Biochemist: The target is a MoaD/ThiS family protein from Gammaproteobacteria, possibly just one domain: MALVIFSSELQKFTGEERVEVSASTYRQLVDGILKRYPDMPPEEITEKAVSIDGMIIQDPLLDPVDENSEVHFLDRISGG

The starting binder is a nanobody, numbered sequentially rather than by an antibody scheme: EVQLVESGGGLVQAGGSLRLSCVASGITISDNILAWYRQPPGNERDWVATILEDGTGYADSVKGRFTVSRDNAKNTLYLQMNSLEPEDTATYYCWDFESGIWGQGTLVTVSS

Here is the predicted structure of the unmutated complex.
């Protein structure tokens, strides 16, 4: 399972700093997050910067996610 | 090419109900994350509801009054809106996460 680390802004919705999500693509990862936190607007995720295994990805729509990946959501500075 | 076409908007009295439709082409609704947003006059677009492969989510302001659903055979997303209030007045949009495509919108006006 991928390890997801949430930004401070996202923690307002999650109440957790990190979770494990079963996914093989970014879309599946986002599906898993939104299913776990159904009160989260999808835009909160899509507006964040994303790091996958230490690489910053600006538009990770269908990027692969390995089952041992570490995915960081990062609050953007100046709106991105 | 992905296209989303909303319909079902109109004028309704407070306390009334409407069902909005969003017909999709170029994607399969059952496989995608889809959402309803709304834009009140003079305001920014706000999230309303999300439908997932096997789950749903709602904004606090609509929880218990609105229900998102889909008909996979018709490739159509629905928003059932009950107990409508004047603050629900907005243009309602469907949105596809994967493509980032928005529909054209359908206007809902709730009169007091």
């Amino acid at each position: 399972m991928a390890l997801v680390i949430f930004s401070s802004e996202l923690q307002k919705f999650t109440g957790e700093e990190r979770v494990e999500v079963s996914a093989s693509t970014y879309r599946q990862l986002v599906d898993g997050i939104l299913k776990r936190y159904p009160d989260m607007p999808p835009e909160e995720i899509t507006e964040k910067a994303v790091s996958i295994d230490g690489m910053i990805i600006q538009d990770p729509l269908l990027d692969p996610v390995d089952e041992n990946s570490e995915v960081h959501f990062l609050d953007r500075i100046s709106g991105g | 090419e992905v296209q989303l076409v909303e319909s079902g908007g109109g004028l309704v009295q407070a306390g009334g109900s409407l069902r909005l439709s969003c017909v999709a082409s170029g994607i399969t609704i059952s496989d995608n994350i889809l959402a309803w947003y709304r834009q009140p006059p003079g305001n920014e677009r706000d999230w309303v509801a999300t439908i997932l492969e096997d789950g749903t989510g709602y904004a606090d302001s609509v929880k218990g009054r609105f229900t998102v659903s889909r008909d996979n055979a018709k490739n159509t997303l629905y928003l059932q809106m009950n107990s409508l209030e004047p603050e629900d007045t907005a243009t309602y949009y469907c949105w596809d996460f994967e493509s980032g495509i928005w529909g054209q919108g359908t206007l809902v006006t709730v009169s007091s």

Where is the site?

Structural biologist: It spans the target's helical residues Y26, R27, Q28, V30, D31, L34 and K35, the loop from P38 to P41, and further helical residues P42, E43, I45, T46 and L61. All structures and binding effects here are computed, not measured.

Biochemist: Should we consider the binder mutations D54->A/E98->K a downgrade from the start?

Structural biologist: Yes, a large predicted downgrade, with no reliable placement on the target. D54 in CDR2 loses the carboxylate that pairs with target K35, while CDR3 position 98 turns positive beside target R27. Either could hurt, and the starting design remains the incumbent, our best so far.

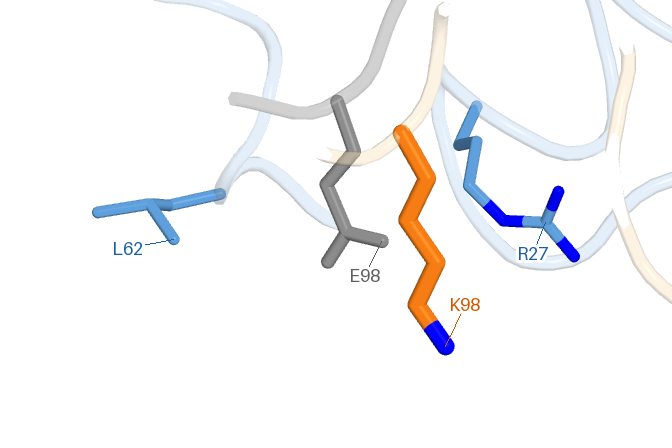
Binder E98->K near target R27 and L62, with the old side chain gray, the new one orange and target residues blue. These views use one predicted model apiece and draw its polar contacts as dashes; the discussion ignores those that don't recur across predictions.

Biochemist: Would E53->L/G57->N, both in CDR2, be expected to raise or lower binding?

Structural biologist: Raise it, most likely. E53 sits unfavorably near the target's acidic D31, whereas leucine rests against R27 and D31 and hydrogen-bonds to D31 through its backbone. G57 only grazes target P38; asparagine leans on it and hydrogen-bonds to the target's L34 backbone. Either could help, and both enter the incumbent.

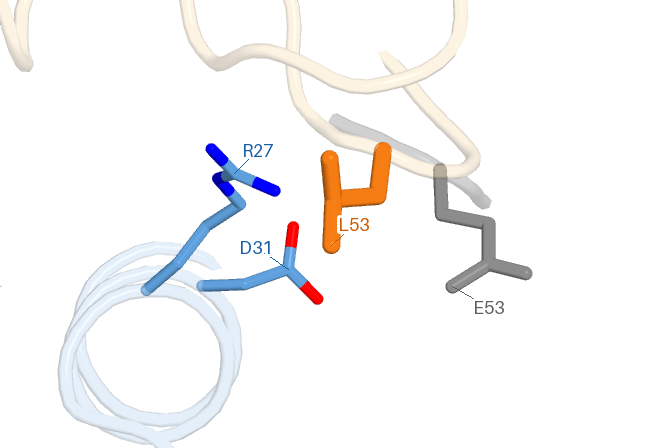
Binder E53->L beside target R27 and D31.

Biochemist: Judge D54->Q/W95->D: does predicted binding drop?

Structural biologist: Yes, it drops. Position 54 now only brushes the target with either side chain. In CDR3, though, W95 covers target P42 and T46, and aspartate makes no lasting contact. Framework Y37 also loses a hydrogen bond to target E43. Losing the aromatic cover seems the likelier cause.

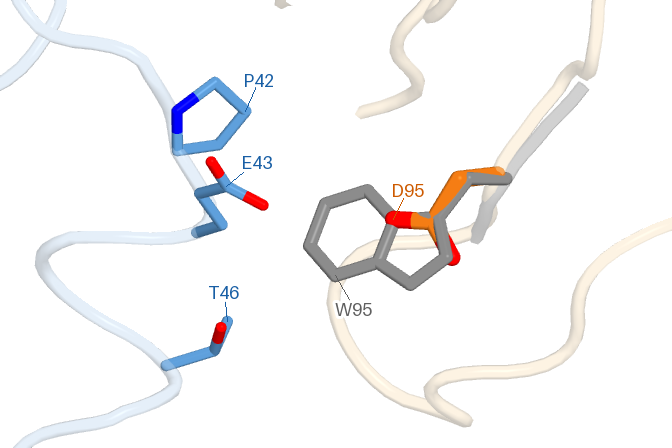
Binder W95->D with target P42, E43 and T46.

Biochemist: Is N57->I/F97->Y predicted to be the better binder?

Structural biologist: No, predicted far worse, with no dependable pose. Isoleucine cannot offer N57's side-chain hydrogen bonding. F97 in CDR3 nestles among target Y26, V30, I45 and T46, a largely nonpolar patch where an added hydroxyl may fit poorly.

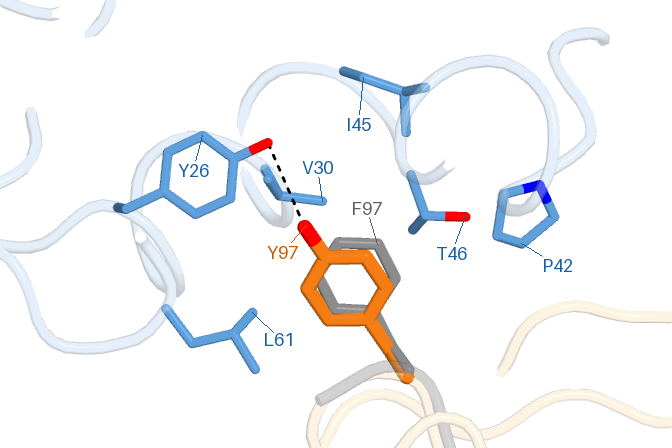
Binder F97->Y among target Y26, V30, I45 and T46.

Biochemist: Is F97->H/E98->W a downgrade from the incumbent?

Structural biologist: Yes, a large one in the prediction. Histidine retains target V30 and T46 but lets go of Y26 and I45. Tryptophan spreads over Y26, R27, V30 and L61, yet forfeits the salt bridge E98 makes with R27 in the incumbent. Extra bulk apparently cannot offset those losses.

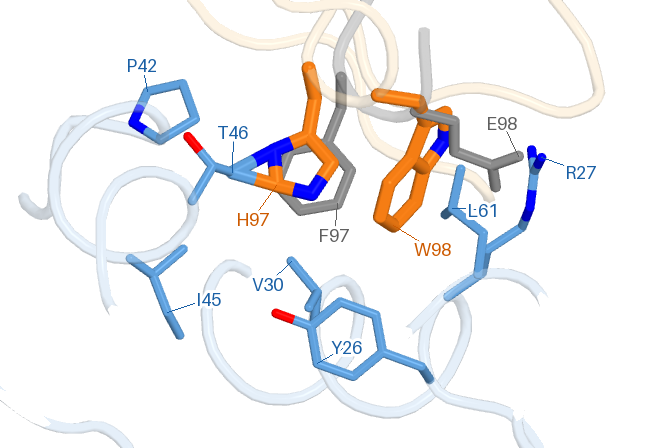
Binder F97->H/E98->W with target Y26, R27, V30 and L61.

Biochemist: Should we expect N32->L/E98->D to raise or lower binding?

Structural biologist: Neither; binding likely stays unchanged, so the incumbent stands. CDR1 position 32 only skims target R27 with either residue, and the shorter aspartate preserves the R27 salt bridge and L61 contact. Binder I33 gains contact with R27 as L53 loses it.

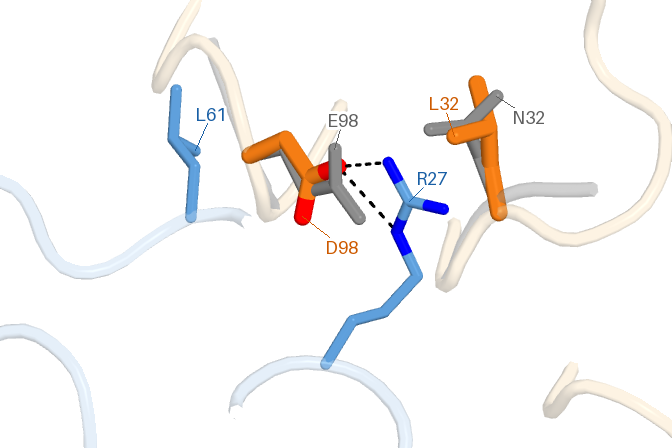
Binder N32->L/E98->D near target R27 and L61.

Biochemist: With I33->Y/T50->N, does modelled binding drop?

Structural biologist: Yes, steeply, and the complex is too uncertain to read. In the incumbent, CDR1's I33 lies against target V30 and D31, and CDR2's T50 against P42. Tyrosine may be too bulky, while asparagine lacks threonine's methyl group for meeting the proline ring.

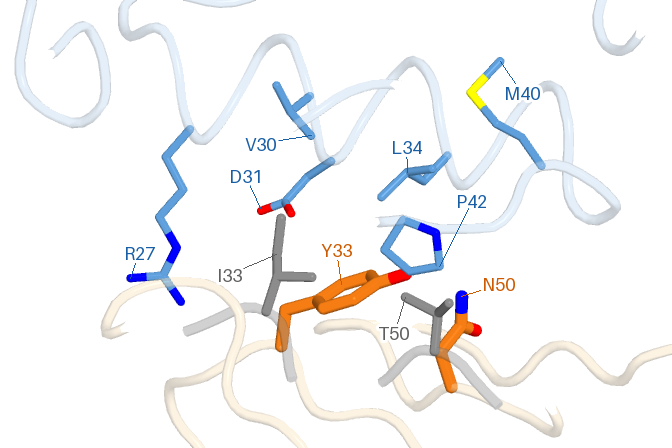
Binder I33->Y/T50->N with target V30, D31 and P42.

Biochemist: Does L52->W/L53->N come out as the better binder?

Structural biologist: No, predicted far worse, without a trustworthy pose. These CDR2 leucines lie along the target helix, L52 against L34 and K35, L53 against R27 and D31. Tryptophan could crowd the first spot, and asparagine gives the second less nonpolar surface.

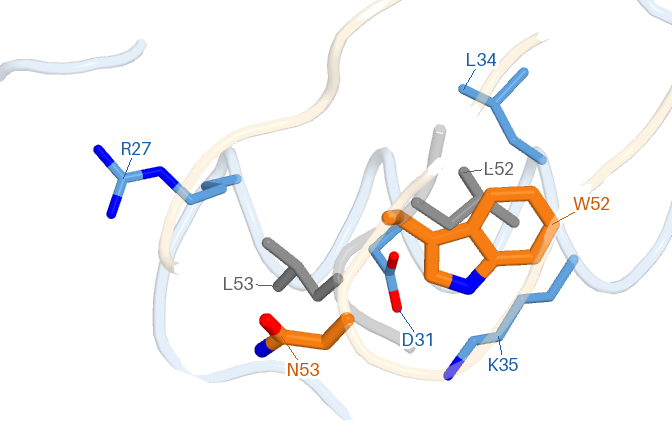
Binder L52->W/L53->N laid onto the earlier design's pose, with target R27, D31, L34 and K35.

Biochemist: Should D54->H/N57->Y count as a downgrade?

Structural biologist: No, essentially a lateral move in the prediction, but with a different pose. H54 loses even aspartate's glancing contact. Y57 leaves target L34 and P38 for target D53, G54, E70 and H72, hydrogen-bonding to E70. That says little about tyrosine at the original site, and the incumbent stays.

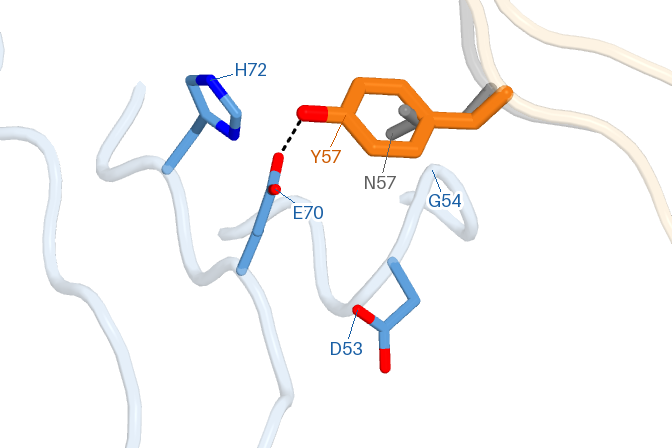
Binder N57->Y with target D53, G54, E70 and H72, the old binder laid onto the new pose.

Biochemist: Would Y58->S/F97->I be expected to raise or lower binding?

Structural biologist: Neither, most likely, so neither mutation is kept. CDR2 position 58 is peripheral, just grazing target P38 before and after. Isoleucine holds target V30 and T46 but not Y26 or I45, while neighboring contacts reshuffle. Histidine reaches the same residues in a much poorer design, so nonpolar character may matter more than the ring.

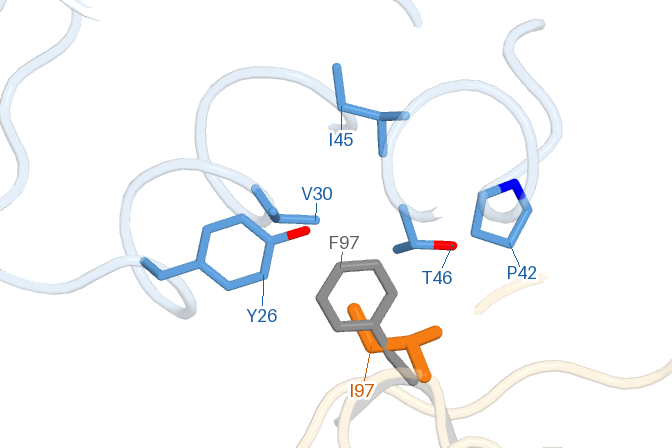
Binder F97->I with target Y26, V30, I45 and T46.

Biochemist: Judge I33->Y/F97->Y: does predicted binding drop?

Structural biologist: Yes, sharply, and no convincing pose emerges. I33 and F97 both touch target V30, so two larger, hydroxyl-bearing side chains may overcrowd that patch. Each tyrosine also appears in an earlier poor design, though never alone.

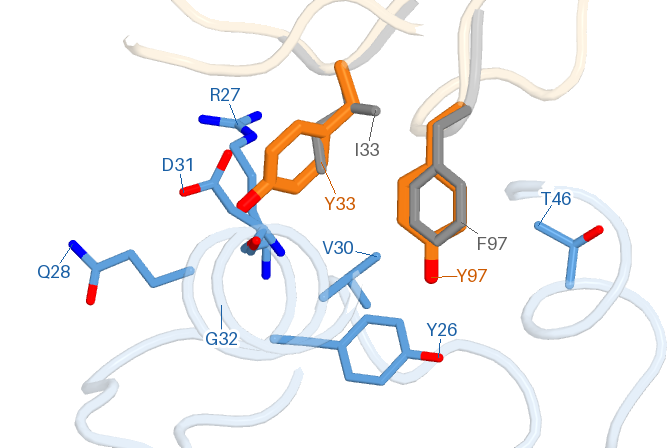
Binder I33->Y/F97->Y laid onto the earlier design's pose, with target Y26, V30, D31 and T46.

Biochemist: Is L52->W/F97->Q predicted to bind better?

Structural biologist: No, predicted far worse, again with uncertain placement. Tryptophan may overfill L52's spot against target L34 and K35, and glutamine would bring a polar amide into F97's nonpolar surroundings. The two effects cannot be separated.

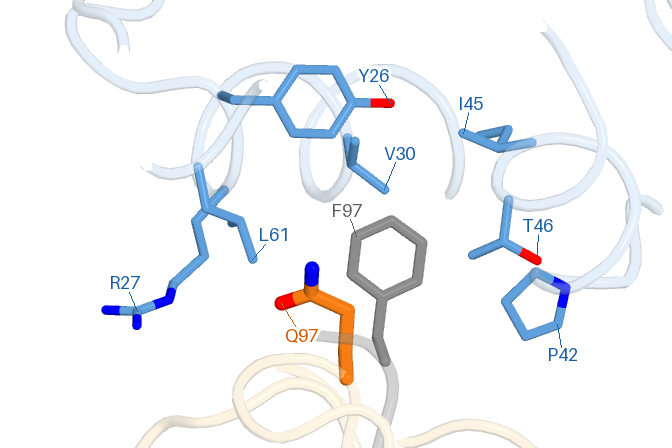
Binder F97->Q laid onto the earlier design's pose, with target Y26, V30, I45 and T46.

Biochemist: Is N32->K/G100->V a downgrade?

Structural biologist: No, a predicted upgrade, and the new incumbent. In CDR3, G100 has no persistent contact, whereas valine reaches target T46. Binder W95 and W102 also gain target E43, and I33 gains L34, although Y37 loses a hydrogen bond to E43. Lysine puts a positive charge near target R27, which hardly explains a gain, so the added packing is the more plausible reason.

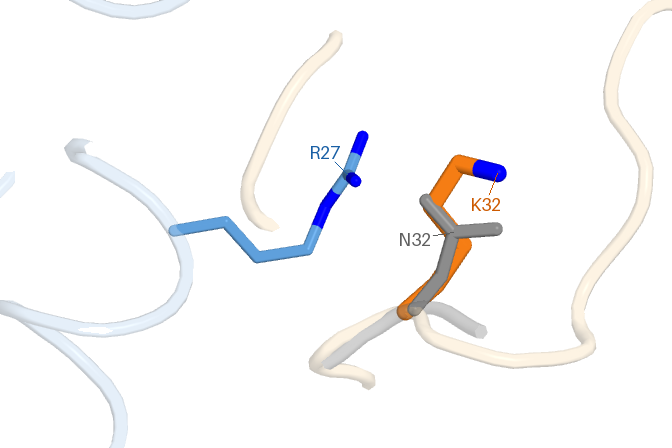
Binder N32->K beside target R27.

Biochemist: Should D31->P/N57->Y raise or lower binding?

Structural biologist: Lower it greatly, most likely; the model finds no credible arrangement. The binder's D31, in CDR1, hydrogen-bonds to target R27 through its backbone, which proline could distort. Tyrosine removes the amide serving the target's L34 backbone, and its earlier tolerance comes only with a different pose.

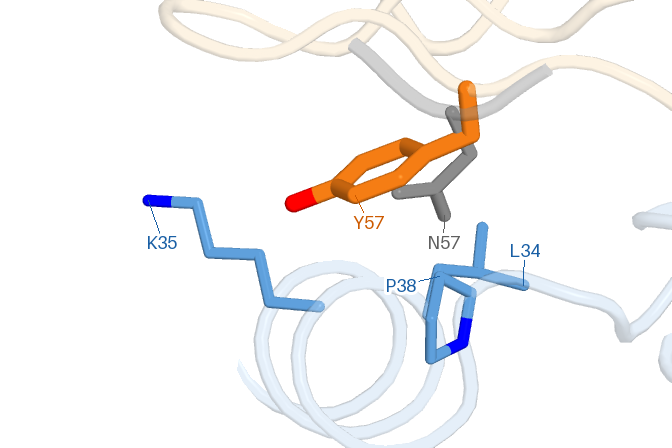
Binder N57->Y near target L34, K35 and P38.

Biochemist: With K32->H/E98->D, does computed binding drop?

Structural biologist: Yes, it drops. Histidine only brushes target R27, easing lysine's like-charge approach, and D98 keeps the salt bridge and L61 contact, so the local contacts don't explain it. Elsewhere, binder I33 loses target L34 and L53 loses R27, which may contribute.

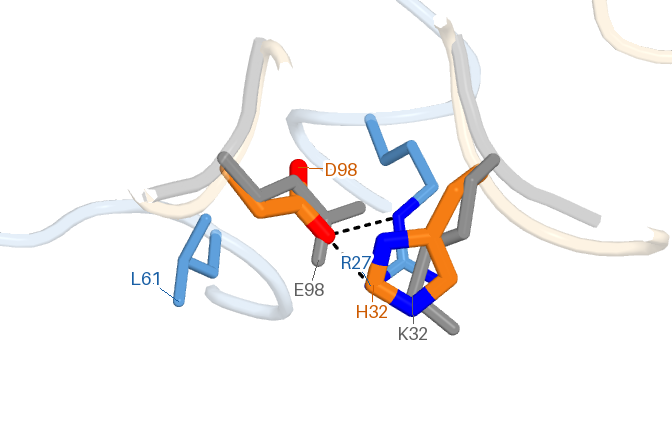
Binder K32->H/E98->D near target R27 and L61.

Biochemist: Is L53->H/N57->D predicted to be the better binder?

Structural biologist: No, predicted far worse, and the pose shifts. Histidine keeps the backbone hydrogen bond to target D31 but loses leucine's packing. Aspartate still meets target P38 but drops the bond to L34's backbone, plausibly because it lacks asparagine's donor group. Framework K63 also loses its salt bridge with target D39.

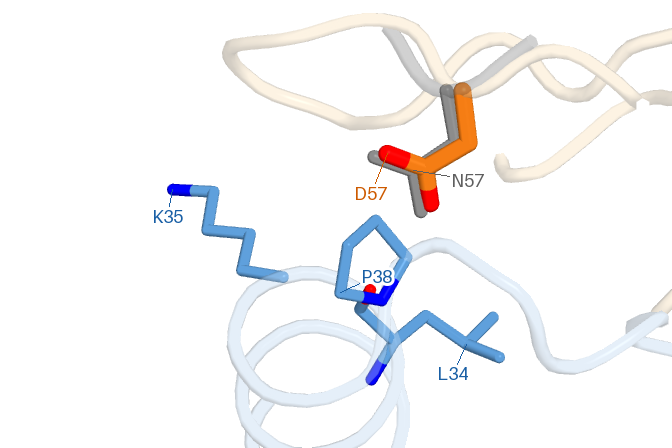
Binder N57->D with target L34, K35 and P38.

Biochemist: Should we consider D31->G/E98->D a downgrade?

Structural biologist: No, a predicted upgrade, and both mutations are kept. Binder G31 gives up the backbone hydrogen bond to target R27, but I33 gains contact with that arginine, and D98 retains its salt bridge and L61 contact. Glycine's flexibility may let CDR1 settle. E98->D has now appeared in comparable, worse and better designs, so its own contribution is unclear.

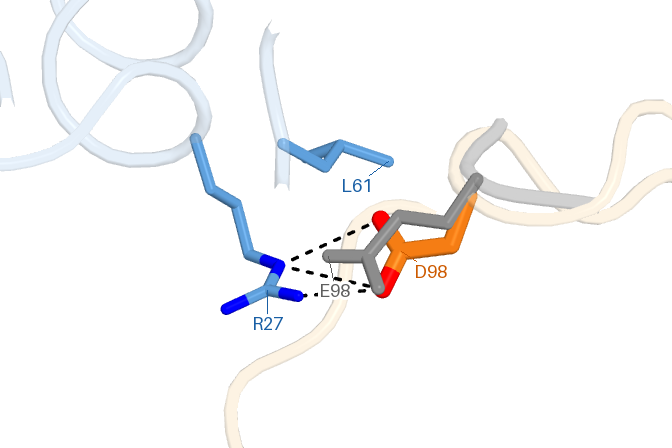
Binder E98->D with target R27 and L61.

Biochemist: Which design is best overall?

Structural biologist: That last one, carrying D31->G/N32->K/E53->L/G57->N/E98->D/G100->V. It is predicted to bind far better than the start, with a confidently modelled interface: EVQLVESGGGLVQAGGSLRLSCVASGITISGKILAWYRQPPGNERDWVATILLDGTNYADSVKGRFTVSRDNAKNTLYLQMNSLEPEDTATYYCWDFDSVIWGQGTLVTVSS

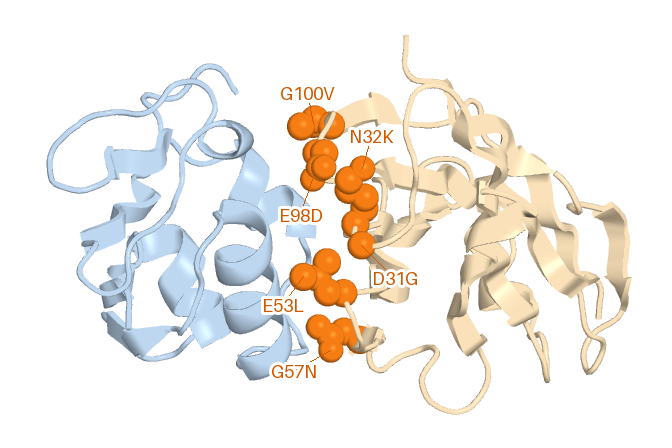
The whole final complex, target pale blue and binder pale orange, with side chains that differ from the start as orange spheres.

Biochemist: What does this target want from a binder?

Structural biologist: The predictions favor a nonpolar core: I33 and F97 around target V30, leucines at 52 and 53 along the helix, W47, T50 and W95 around target P42, and V100 against T46. Isoleucine appears tolerable at 97. Around that core, they favor an acid at 98 for target R27, N57 for the L34 backbone, Y37 for the E43 backbone, and D54 and K63 for target K35 and D39.

They disfavor designs with bulky aromatics at binder positions 33 or 52, polar groups at 53, 95 or 97, proline at 31, or no negative charge at 98. Because mutations come in pairs, each individual preference remains an inference.